Student: The target is a YbhB/YbcL family Raf kinase inhibitor-like protein.

Target sequence: MKLASSVLEENDFIPAKYTCDGADISPALSWDEPPPGTESFALIVDDPDAPRRTFVHWVLYDIPATVRQLSEQIATVKTLSNGGVQGKNDFGNLGYGGPCPPSGTHRYFFKLYALDKKLGLQPGATKNQLEAAMEGHILATAELVGRYQRQR

Starting binder: QPAKGSAAYATFKQAFYLFALMYDELFRKPGMKRSEAKRILEEAEREILARLSPANQELFRRRLREFKEAKRR

Here is the predicted structure of the unmutated complex.
């Protein structure tokens, strides 16, 4: 299973459109065939280079097993039209909040998980709650790393 | 919130980002009294507000109330 984007290359800079220096919308993502037995996907986007701790930018789960892509600009709502459910990022919001590093170049990890079940968490789960629910259910992982530095 | 794509939006977002990190650190720090954490956060809030236009000050205060309410859940 491989995670890709039409607007991000591995280890390349995230276009300002998807950051606080631009429209602050989610980038388009796509992935290929998951393992047999996949019942749902989860996505975590986080920045381990943030001051003092990892900063969570996007939490998404219960994406149906038939889904292979997310369009750009996913709405910051509880439940997506495809049935996926959004958790709480470290800005305190549902859905995607883009890069806005206070200094330097930070790495942003888009982590996709293929799971052997739907988790059934309510909207607004944190990264920690999602990870606890995924434990023992992960069939595969995929990762795409983007970098960003403020354009000031 | 200021209009997305403006310099004011980016400044607002970065200030809130740093505040959110500080909030979590102070309220998770062993031995930190709640009253002392609140005092430190109020001072940080005042410093941020001093750099914002009056309209953006009101927006920041509203967003901050929403953030704090979300953290209590």
């Amino acid at each position: 299973m491989k995670l890709a984007s039409s607007v991000l290359e591995e280890n390349d800079f995230i276009p300002a459109k998807y950051t606080c220096d631009g429209a602050d919308i989610s980038p388009a993502l796509s992935w290929d065939e998951p393992p047999p037995g996949t019942e749902s996907f989860a996505l975590i986007v986080d920045d381990p280079d943030a001051p003092r701790r990892t900063f969570v930018h996007w939490v998404l789960y219960d994406i149906p097993a038939t889904v292979r892509q997310l369009s750009e600009q996913i709405a910051t709502v509880k439940t997506l039209s495809n049935g996926g459910v959004q958790g709480k990022n470290d800005f305190g919001n549902l859905g995607y909040g883009g890069p806005c590093p206070p200094s330097g170049t930070h790495r942003y990890f888009f982590k996709l998980y293929a799971l052997d079940k739907k988790l059934g968490l309510q909207p607004g789960a944190t990264k920690n709650q999602l990870e606890a629910a995924m434990e023992g259910h992960i069939l595969a992982t995929a990762e795409l790393v983007g970098r960003y530095q403020r354009q000031r | 919130q200021p209009a997305k794509g403006s310099a004011a939006y980016a400044t607002f977002k970065q200030a809130f980002y740093l505040f959110a990190l500080m909030y979590d650190e102070l309220f998770r720090k062993p031995g930190m009294k709640r009253s002392e954490a609140k005092r430190i956060l109020e001072e940080a809030e005042r410093e941020i507000l001093a750099r914002l236009s009056p309209a953006n000050q009101e927006l920041f205060r509203r967003r901050l109330r929403e953030f704090k309410e979300a953290k209590r859940r």

Tutor: Every structure and binding effect described here is predicted by computation, not measured.

Student: What comes of changing the binder's first helix with F to L at position 16, A to Q at position 20 and L to I at position 21?

Tutor: Predicted affinity is lower. Neither this candidate nor the starting design can be placed reliably on the target, so contacts offer no explanation. The start remains the incumbent, the design to beat.

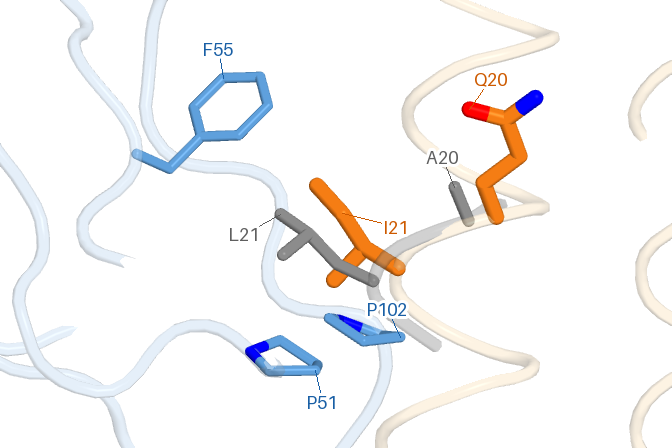
L to I at position 21 and A to Q at position 20, with old side chains gray, new ones orange, and target P51, F55 and P102 blue. In every panel, a dashed line is a polar contact in that particular model; the text follows the consensus of the predictions, so the two can differ.

Student: And K to W at position 4?

Tutor: Predicted affinity falls. A loop lysine becomes a bulky aromatic, and the binder's placement stays uncertain.

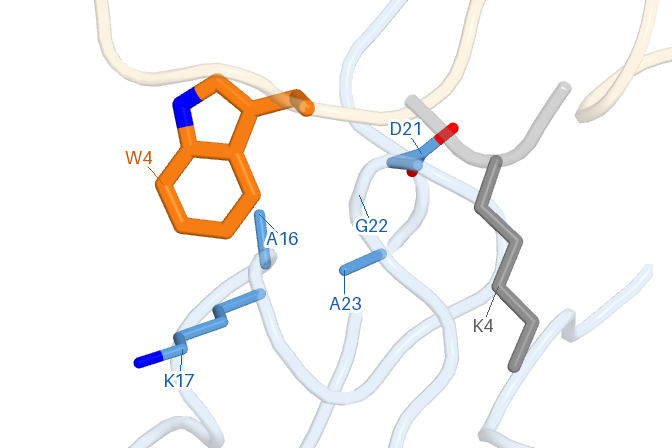
K to W at position 4, with target D21, G22 and A23.

Student: What about Y to I at position 17, R to Y at position 28 and R to L at position 63?

Tutor: This candidate also has lower predicted affinity. These helix substitutions remove two positive charges without producing a dependable interface.

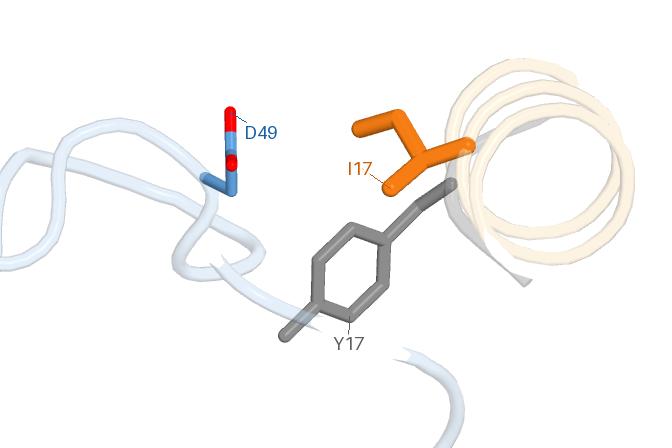
Y to I at position 17, with target D49.

Student: G to Q at position 5, Y to R at position 9 and R to D at position 28?

Tutor: Together they lower predicted affinity. With no trustworthy contacts, none can be singled out.

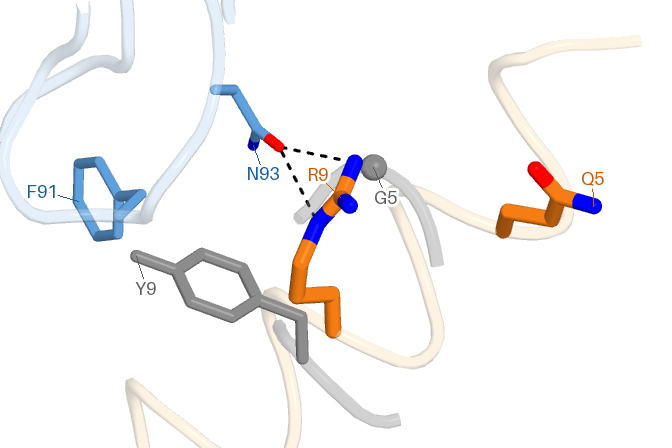
Y to R at position 9 and G to Q at position 5, with target F91 and N93.

Student: How does K to E at position 4 fare?

Tutor: Predicted affinity drops. Reversing this loop residue's charge leaves the docking unresolved, as tryptophan does.

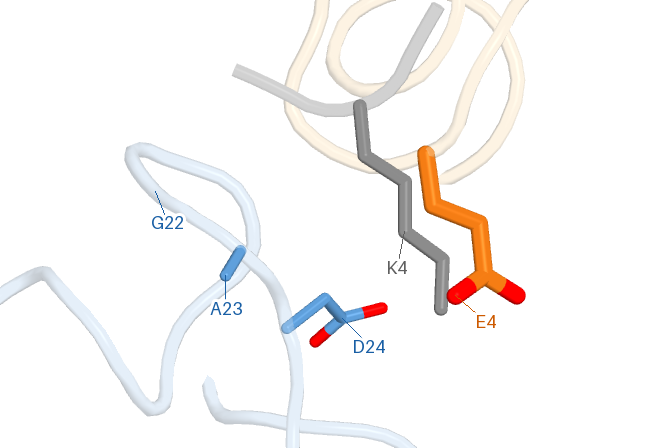
K to E at position 4, with target G22, A23 and D24.

Student: And F to L at position 27, R to K at position 28 and R to H at position 63?

Tutor: Predicted affinity is below the incumbent's. These substitutions in the second and fourth helices yield no reliable contacts to interpret.

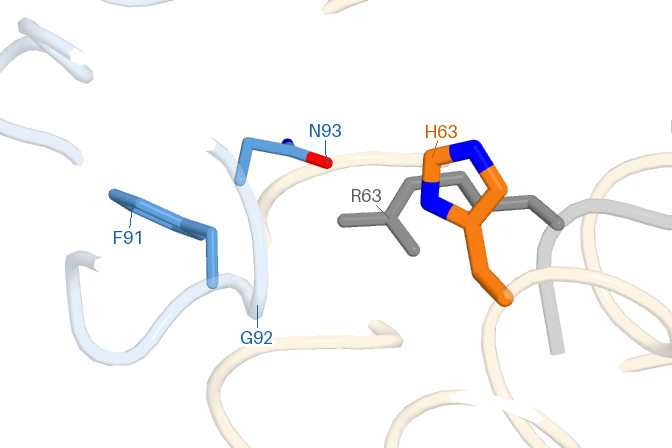
R to H at position 63, with target F91, G92 and N93.

Student: G to L at position 5?

Tutor: That lowers predicted affinity too. Leucine replaces a flexible loop glycine, placement remains doubtful, and the start is still the incumbent.

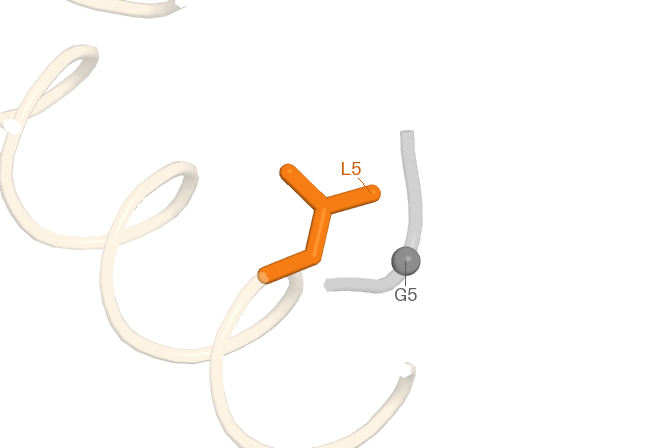
G to L at position 5, with no target residue near enough to draw.

Student: What about F to Q at position 16?

Tutor: Predicted affinity is higher, making this the incumbent. The binder now has a credible placement, with Q16 in its first helix grazing target F91. A flexible polar side chain may fit there more easily than a ring, though so faint a contact explains little.

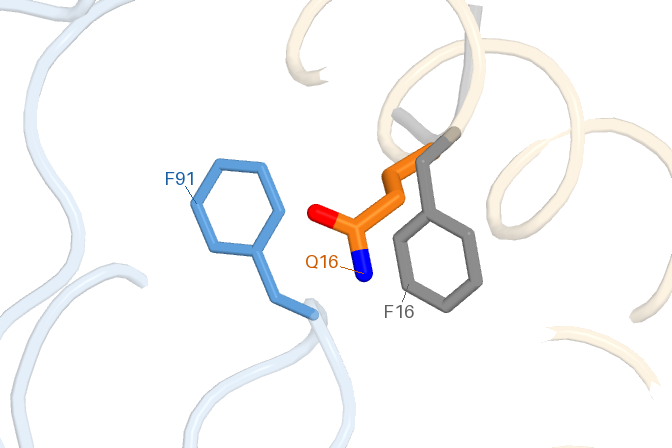
F to Q at position 16, with target F91.

Student: And A to G at position 20, R to Q at position 51 and K to A at position 71?

Tutor: Predicted affinity rises, and all three carry forward. Binder A20 only brushes target R53, F55 and D90, whereas G20 hydrogen-bonds through its backbone to target R53. In the third helix, Q51 bonds to the backbone of target P102, where arginine has no lasting contact. Position 71 has no regular partner either way.

Elsewhere, binder K4 trades contact with target D24 for a hydrogen bond to the target's A23 backbone. The binder's L21 backbone bonds to target R52, binder I40 meets target P51, and binder D24 no longer sits near the like charge of target D90. Glycine may let the helix settle closer, but no substitution can take sole credit.

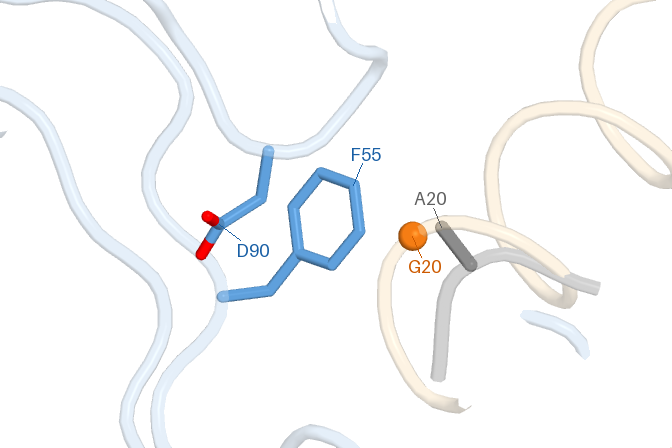
A to G at position 20, with target F55 and D90.

Student: What does L to F at position 21 do?

Tutor: Predicted affinity is far lower. The incumbent's leucine nestles against target P51, R53 and F55, while phenylalanine leaves no reliable placement. The ring may be too large for that space.

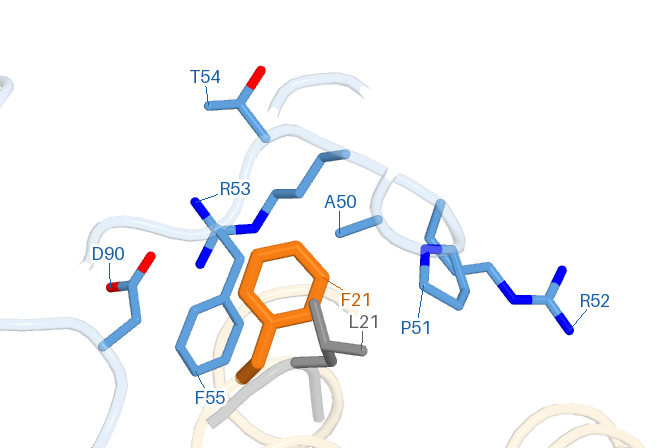
L to F at position 21, with target P51, R52, R53 and F55.

Student: E to K at position 43?

Tutor: Predicted affinity is essentially unchanged, so the incumbent stays. Neither residue at this third-helix position consistently reaches the target. The hydrogen bonds from binder K4 and L21 to target A23 and R52 disappear, suggesting that they are not decisive.

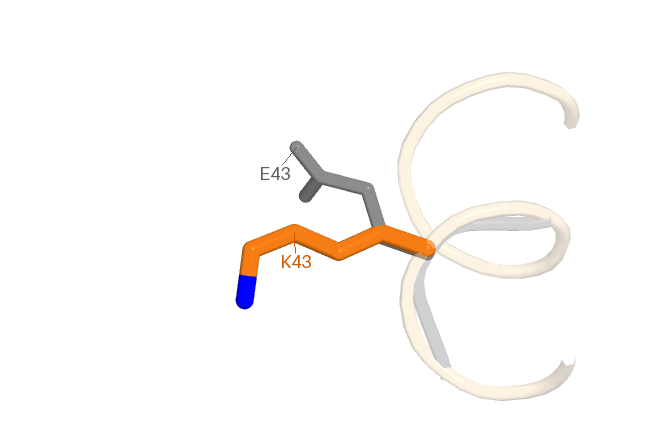
E to K at position 43, with no target residue near enough to draw.

Student: And L to H at position 21?

Tutor: Predicted affinity falls sharply. Leucine's contacts give way to an uncertain placement, perhaps because a polar ring poorly suits the nonpolar surfaces of target P51 and F55.

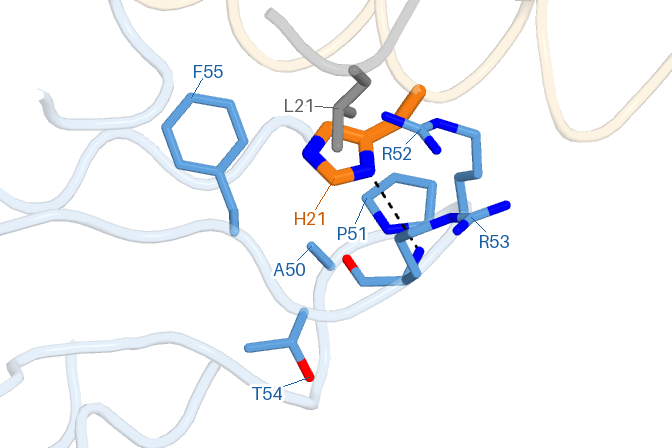
L to H at position 21, with target P51, R53 and F55.

Student: What about Q to N at position 14, R to G at position 28 and E to V at position 47?

Tutor: This candidate has much lower predicted affinity and no dependable docking. In the incumbent, Q14 touches target C100 and bonds to its backbone, E47 touches and bonds to target S103, and R28 has no lasting partner. Asparagine may be too short and valine's side chain cannot hydrogen-bond, but glycine could also loosen the second helix.

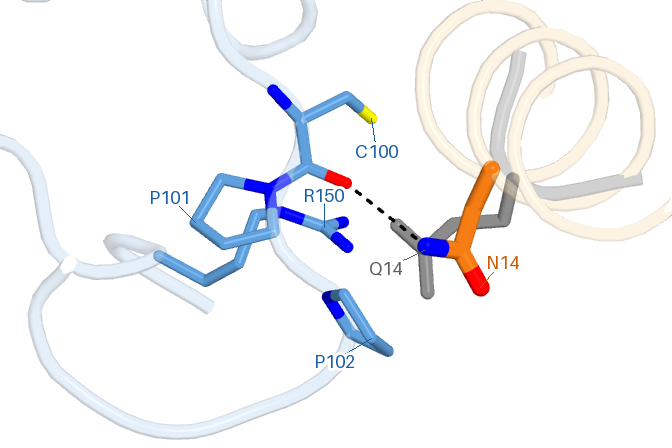
Q to N at position 14, with target C100, P101 and P102.

Student: And E to T at position 47 alone?

Tutor: Predicted affinity is again far lower, and the placement becomes doubtful. Threonine can hydrogen-bond, but probably lacks glutamate's reach toward target S103.

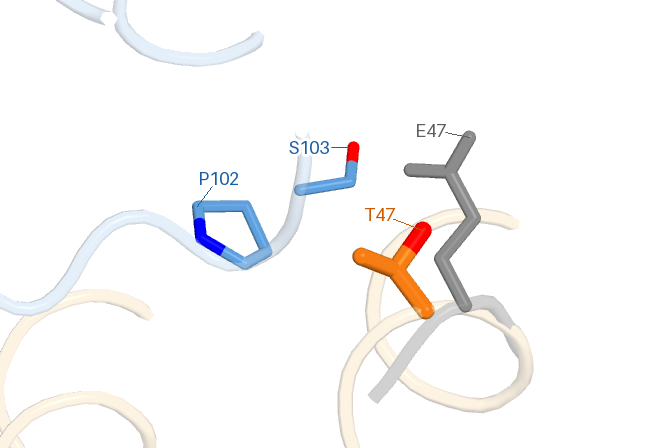
E to T at position 47, with target P102 and S103.

Student: L to Q at position 21?

Tutor: Predicted affinity drops steeply. Glutamine still touches target F55 and bonds to the target's R53 backbone, but loses leucine's packing against target P51 and R53 and its backbone bond to R52. All three replacements suggest that this site prefers leucine's nonpolar shape.

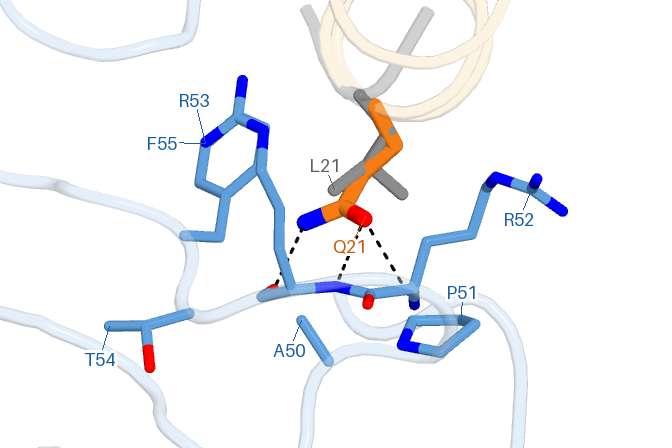
L to Q at position 21, with target P51, R53 and F55.

Student: How does L to D at position 26 fare?

Tutor: Predicted affinity is higher, and this becomes the incumbent. Neither residue at this second-helix position holds a target contact. Binder Q51 gains a hydrogen bond to target R152, while binder K4 loses its bond to target A23. Aspartate may suit an exposed position better, but the contacts give no direct explanation.

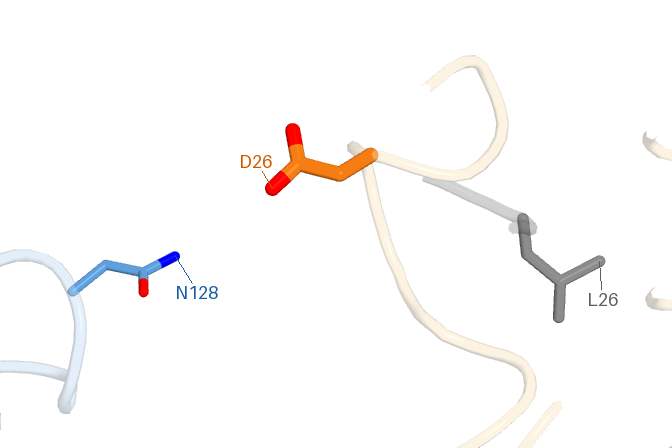
L to D at position 26, with target N128.

Student: Y to F at position 9, A to I at position 10 and A to R at position 44?

Tutor: Predicted affinity is much lower, with no reliable placement. In the incumbent, Y9 lies against target C20 and D24 and hydrogen-bonds to the latter, A10 touches target C20, and A44 touches target P51. Losing the hydroxyl or crowding either alanine site could be responsible.

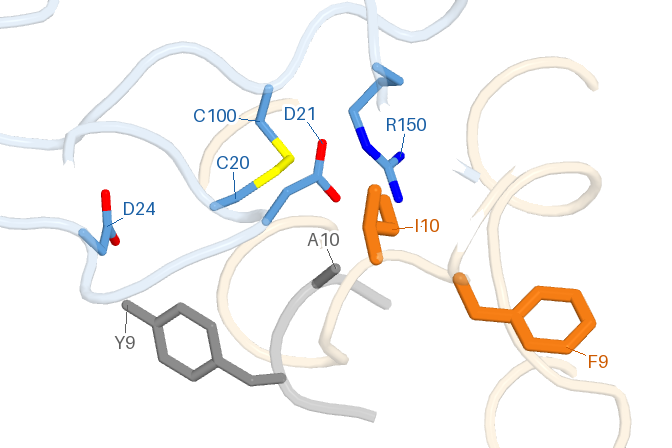
Y to F at position 9 and A to I at position 10, with target C20 and D24.

Student: What about G to R at position 20?

Tutor: Predicted affinity goes down. Arginine lies against target D90 and F91 and bonds to the D90 backbone, while binder K4, R28 and A44 gain contacts with target D24, R52 and P102, respectively. However, glycine's backbone bond to target R53 goes, as does binder Q51's bond to target R152. The long side chain may shift the binder into a poorer fit despite the added contacts.

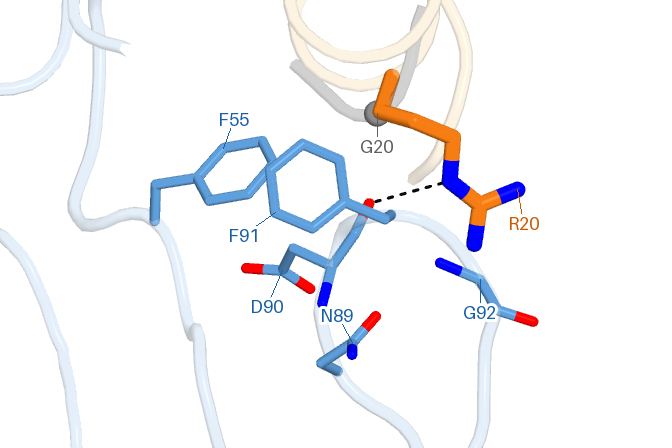
G to R at position 20, with target F55, D90 and F91.

Student: And P to D at position 30, K to R at position 38 and R to F at position 63?

Tutor: Predicted affinity is higher, and all three are kept. These positions, in the second, third and fourth helices, have no persistent target contact before or after, and binder K4 loses its contact with target A23. The interface does not explain the gain, which might come from the binder's own fold or charge.

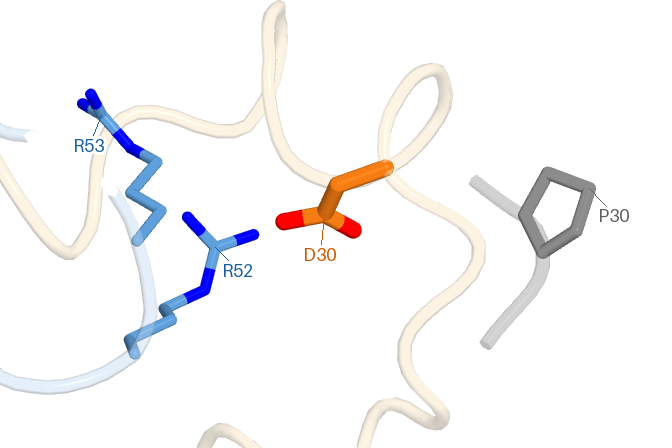
P to D at position 30, with target R52 and R53.

Student: Which design is best overall?

Tutor: That candidate, with far higher predicted affinity than the start and a confidently modelled interface. It carries Q16, G20, D26, D30, R38, Q51, F63 and A71.

Its sequence: QPAKGSAAYATFKQAQYLFGLMYDEDFRKDGMKRSEARRILEEAEREILAQLSPANQELFRRFLREFKEAARR

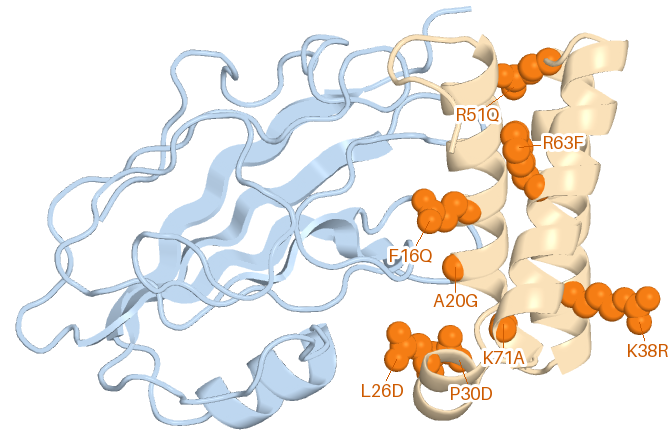
The whole final complex, with the target pale blue, the binder pale orange, and side chains that differ from the start as orange spheres.

Student: What does this target want from a binder?

Tutor: The predictions favor a nonpolar centre built from the first and third helices. Binder Y17 and L21 cover target P51 and F55, with Y17 also reaching target F91 and P102. Binder I40 and A44 meet target P51, binder I48 meets target P102, and binder F27, M32, A37, I40 and L41 surround target R52. Of these binder positions, only 21 is varied alone, and it favors leucine.

Around that centre, they favor polar side chains with enough reach to hydrogen-bond: binder Y9 to target D24, binder E47 to target S103, and binder Q14, Q16 and Q51 to the target backbone at C100, F91 and P102. In the final model, binder D26 also bonds to target N128, and the backbones of binder G5 and G20 bond to target G22 and R53.

The predictions argue against a ring or polar side chain at binder position 21, a shorter one at 47, and bulk at 20, even when a substitution brings new contacts.